Side-chain changes in a minibinder against a flavodoxin domain

The target surface covered by the binder consisted of a largely hydrophobic helix and the neighbouring loops of a flavodoxin domain-containing protein from unclassified Candidatus Dependentiae. All structures and outcomes described here were computed, and none was checked by experiment.

The target sequence was: MKSLILYKSKYGSSKQYAQWLNQEINSDIFELDKCPSLENYNVIILGGGVYMGKINGSDFISKNWDALKNKKVILFSTSGAEPGTPEVMGFYENSLPQEIRTQIRYFSLSGACSYKDLTFLHKILSFIGSLLLKDPVKKHEMRYGFNRVKKENINPILDYIKTLLMGNISIS

The 82-residue starting binder was: SPAAEGMTDAERRAKFEAELSVEEQKLFALGMKIAANGGNLSPADRKMLRRLLRNIQSVYEKYEMEDEQAMFMIGMILQVLQ

The binder's first two helices lay against the target helix carrying F120, L121, I124 and I128. Its third helix and the preceding loop reached towards target Y51, C113 and M142. Each variant was compared with the template, the best design up to that point. Mutations always refer to the binder.

V80T, in the third helix, was predicted to be harmless, and the template was kept. Threonine touched target L133 as the similarly shaped valine had, suggesting that this contact tolerated a hydroxyl group.

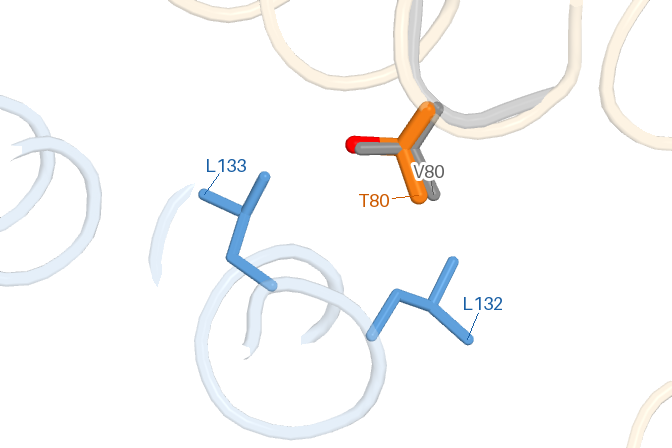
V80T near target L132 and L133, with the old binder laid onto the new pose, the old side chain gray, the new one orange and target residues blue. Here and below, any dashes link polar atoms that lie close in one sampled model; a bond that most other predictions lack is treated as absent in the text.

Q69A with F72W, both in the third helix, ranked better and became the template. Alanine gave up a hydrogen bond to the target's S114 backbone but stayed against C113 and H122. Tryptophan kept phenylalanine's contacts with target G80, C113 and F146 and also reached E141 and M142. The larger ring may have filled this site more fully, although neither mutation was tried alone.

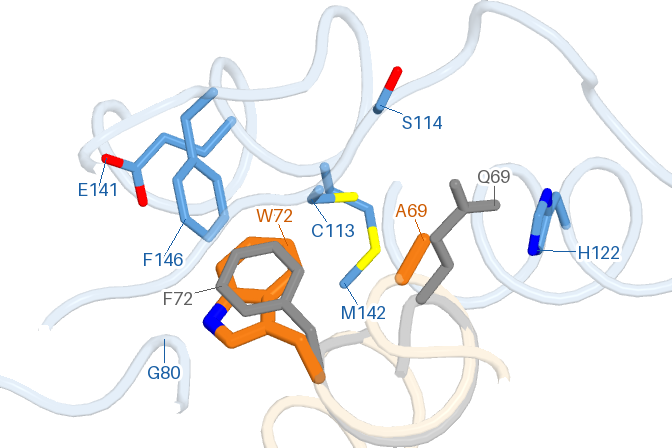
Q69A and F72W beside target G80, C113, H122, M142 and F146.

Computed binding went up with K47R and M73Q, and both were carried forward. Position 47, in the second helix, had no lasting target contact with either residue. Glutamine 73 retained much of methionine's packing and added hydrogen bonds to target Y115, S126 and the H122 backbone. Its amide plausibly suited these polar groups, though the pair's effects could not be separated.

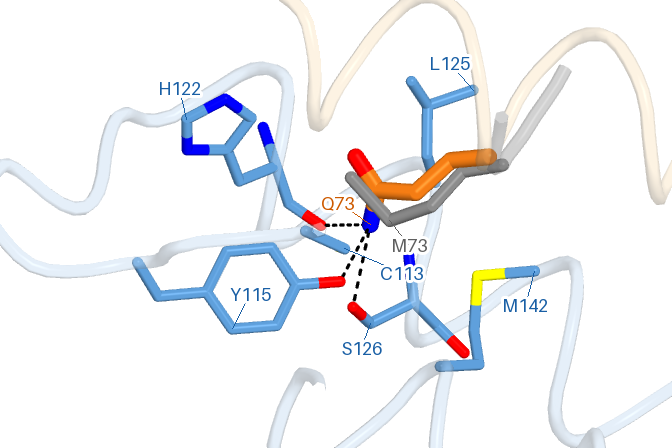
M73Q among target Y115, H122, L125, S126 and M142.

W72Q was predicted to be very harmful and was discarded. Glutamine formed a hydrogen bond to the target's A112 backbone but lost tryptophan's contacts with G80, E141 and M142. One polar bond apparently could not replace a broad aromatic surface.

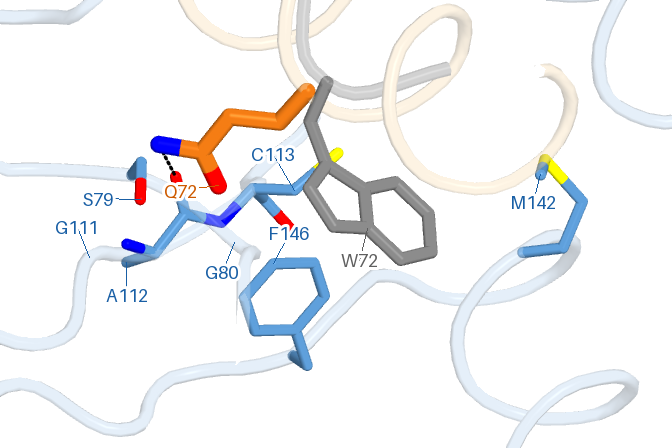
W72Q near target G80, A112, C113, M142 and F146.

M71Q, in the third helix, strengthened the modelled interaction and entered the template. Both residues lay against target Y51, so that contact did not explain the gain. Nearby, binder E68 acquired a hydrogen bond to the target's A112 backbone, while binder Q73 lost its bond to S126.

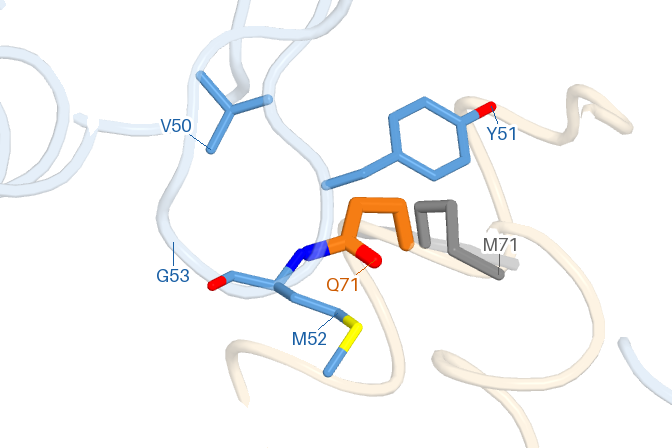
M71Q beside target Y51 and M52.

Q57R with A70V ranked far worse, leaving the template unchanged. Arginine, in the second helix, met target M52 as glutamine had. Valine pressed on target L121 and L125, which alanine had only grazed, and binder D67 stopped packing against H122. Crowding beneath the third helix was one possible cause.

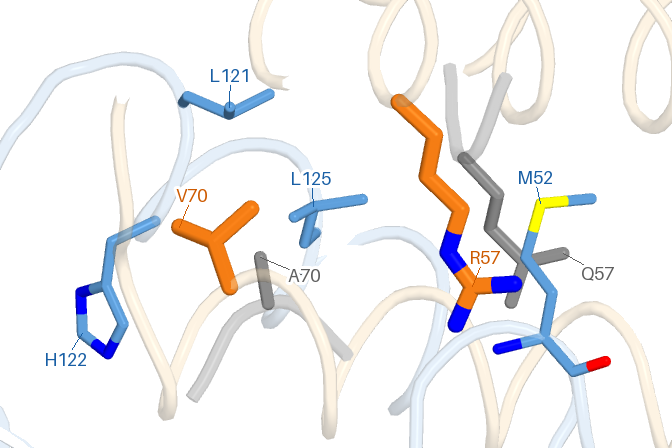
Q57R and A70V with target M52, L121, H122 and L125.

The variant carrying G31T and W72N was predicted to bind much worse and was dropped. Threonine, in the first helix, made fuller contact with target F127 and I128 than glycine had. Asparagine kept only F146 of tryptophan's target partners. Given the W72Q result, losing the ring was probably sufficient to explain the decline.

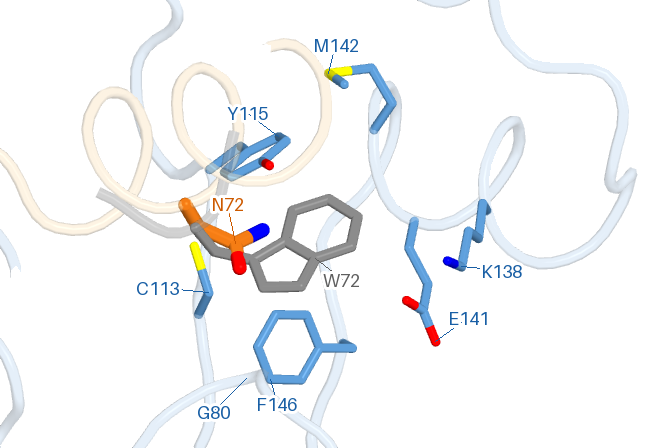
W72N amid target G80, C113, E141, M142 and F146.

M76Q, in the third helix, was predicted to be helpful and was adopted. Methionine had simply rested against target K138, whereas glutamine also hydrogen-bonded to it and touched M142. An amide can accept a bond from lysine's charged tip while its stem packs alongside, which may account for the gain.

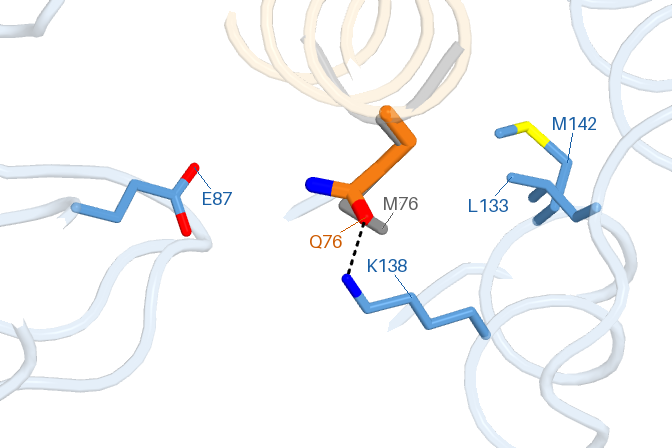
M76Q next to target K138 and M142.

With R12K and Q71K, computed binding fell sharply, and the template stood. The first-helix mutation removed a close approach of like charges with target K10, which would ordinarily be favourable. Lysine 71 still touched target Y51, but binder D67 lost its backbone hydrogen bond to that residue, and binder E66 its bond to the G12 backbone. A positive charge at 71 may have unsettled the binder's loop.

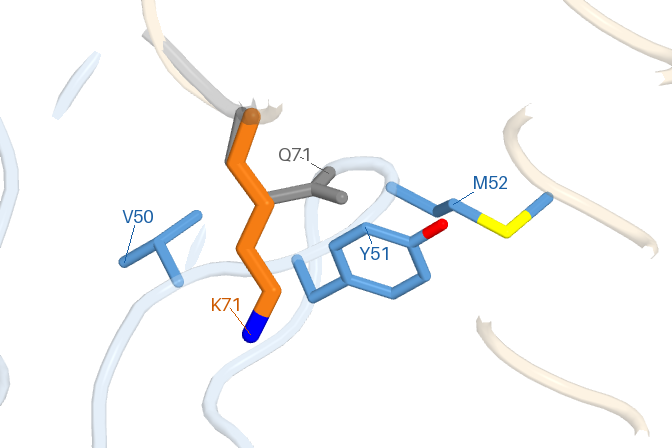
Q71K beside target V50, Y51 and M52.

F28Y with Q73F greatly weakened the modelled interaction and was rejected. Tyrosine, in the first helix, preserved the contacts with target F120 and I124. Phenylalanine 73 added packing on target C113 but could not make glutamine's hydrogen bonds to Y115 and the H122 backbone, making it the likelier cause.

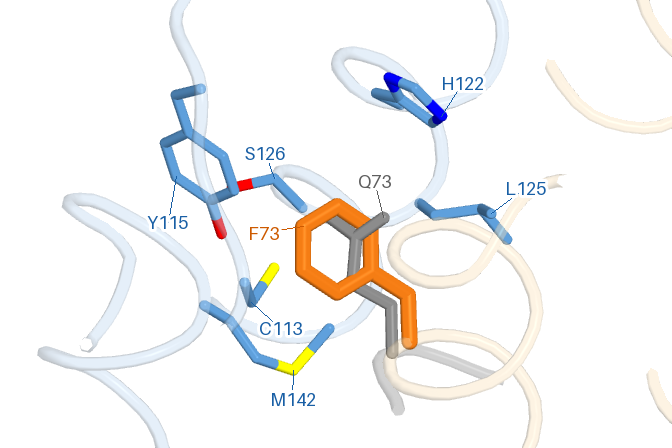
Q73F among target C113, Y115, H122, L125 and M142.

A69L with Q73R ranked much worse and was not retained. Leucine reached further than alanine, to target A112, G145 and F146. Arginine hydrogen-bonded to target H122, S126 and the M142 backbone but lost Y115, and binder W72 came away from C113. The larger side chains may have disturbed the fit despite their new contacts.

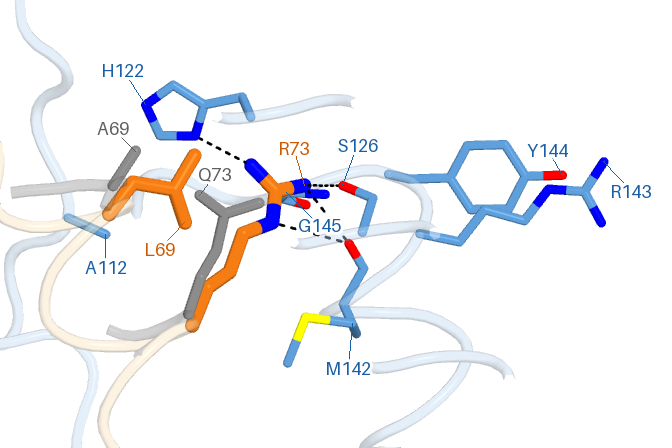
A69L and Q73R near target A112, H122, S126, M142 and G145.

R13M with Q57V was predicted to bind worse, so the template remained. Position 13, in the first helix, had no persistent target contact before or after, and valine kept glutamine's contact with target M52. Binder D67 lost its backbone bond to target Y51, but the mutated residues' own contacts offered no clear explanation.

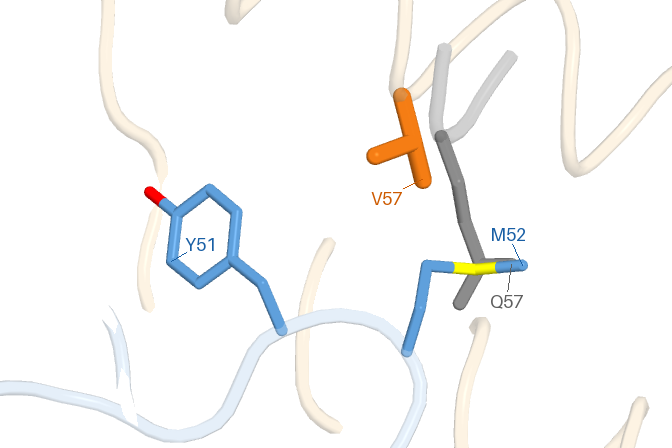
Q57V beside target Y51 and M52.

Computed binding went down steeply with L27A and E68A, and neither was kept. In the first helix, alanine scarcely reached the target patch of I124, L125 and I128 that leucine had covered. At the start of the third helix, alanine touched target Y11 but gave up glutamate's hydrogen bonds to the S13 side chain and backbone. Either loss could have been costly.

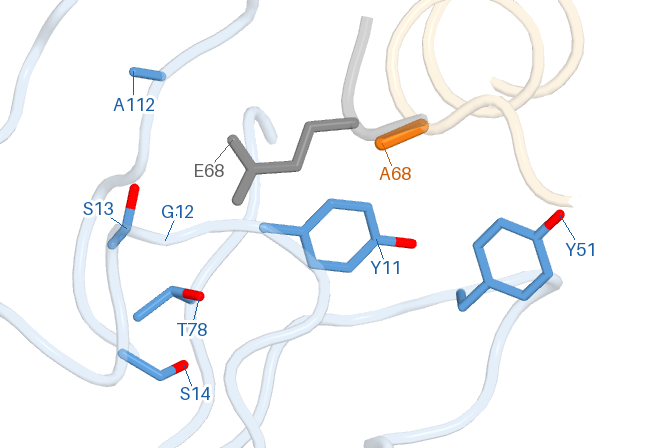
E68A near target Y11, G12 and S13.

I34L, in the first helix, left the ranking essentially unchanged and was not adopted. Leucine extended isoleucine's contact with target L131 to I128 and L132, yet the wider hydrophobic contact brought no evident predicted benefit.

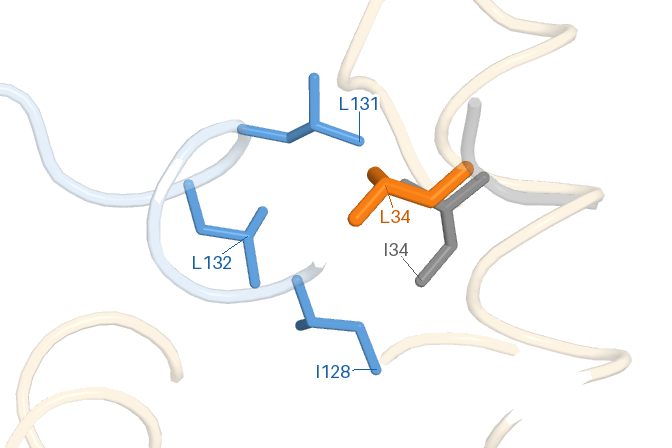
I34L against target I128, L131 and L132.

E66H with Q76F was predicted to be strongly harmful and was set aside. Glutamate 66, in the binder's loop, had hydrogen-bonded to target S9 and the backbone of K10, Y11 and G12, an arrangement well suited to a carboxylate. Histidine abandoned these bonds and lay against target Y51. Phenylalanine 76 kept its packing but lost the bond to target K138, so both mutations removed polar contacts.

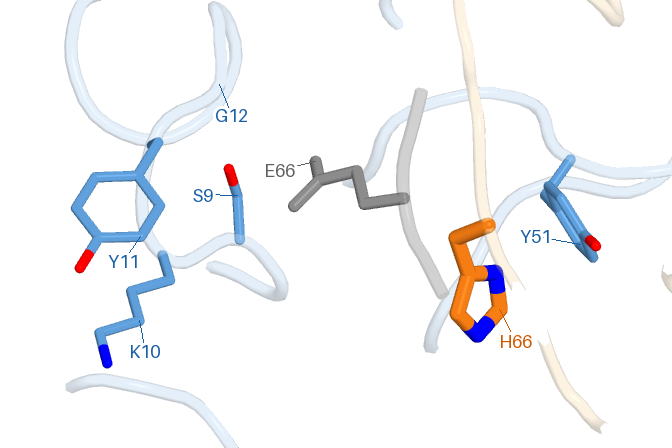
E66H with target S9, K10, Y11, G12 and Y51.

The modelled interaction became weaker with E68D and A70M, and the template was retained. The shorter aspartate bonded to target Y51 instead of S13, while methionine packed against L121 and L125. Binder E66 and D67 also lost hydrogen bonds to the target. Reduced reach at 68 or added bulk at 70 may have shifted the loop.

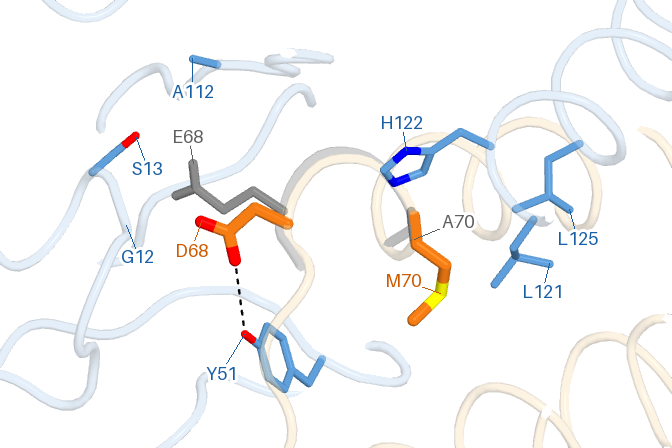
E68D and A70M near target S13, Y51, L121 and L125.

L53F with Q79H was predicted to be neutral and did not replace the template. Phenylalanine, in the second helix, packed on target M52 and L125, where leucine had only brushed L125. Histidine, in the third, lost glutamine's hydrogen bond to target E87. These effects may have cancelled, or both may have been small.

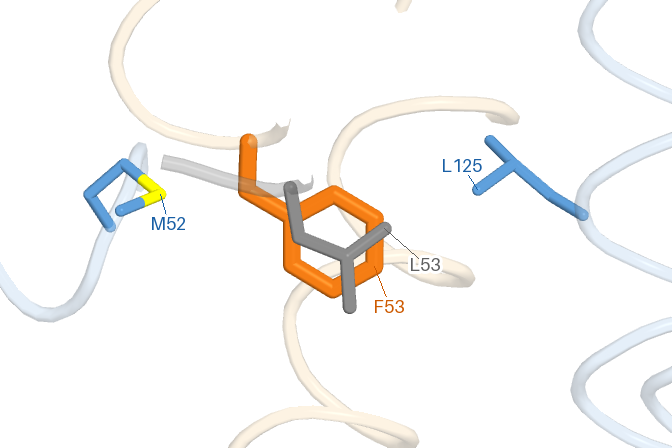
L53F beside target M52 and L125.

The best design carried K47R, Q69A, M71Q, F72W, M73Q and M76Q. It ranked far better than the starting binder, and its interface was predicted with confidence.

Its sequence was: SPAAEGMTDAERRAKFEAELSVEEQKLFALGMKIAANGGNLSPADRRMLRRLLRNIQSVYEKYEMEDEAAQWQIGQILQVLQ

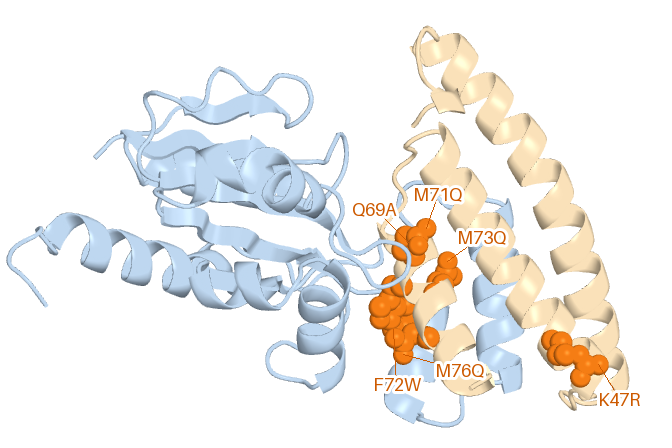
The final complex, with the target pale blue, the binder pale orange and the side chains that differ from the start as orange spheres.

Overall, the predictions favoured a binder that covered the target's hydrophobic helix with nonpolar residues, including L27, F28, I34, I74 and I77, and met the adjoining surface with an aromatic ring and well-placed polar groups. The clearest preference was for a large ring at binder position 72, against target G80, C113, M142 and F146. Glutamine was favoured at 71 beside target Y51, at 76 beside K138 and, less directly, at 73 beside Y115 and H122. The best design also kept binder E66 and E68 bonded to target residues S9 to S13, and D67 bonded to Y51 and H122.

The predictions argued against smaller polar residues at 72. On the weaker evidence of paired mutations, they also disfavoured enlarging A69 or A70, shortening L27, placing lysine at 71 or bulky residues at 73 and 76, and replacing either glutamate at 66 or 68.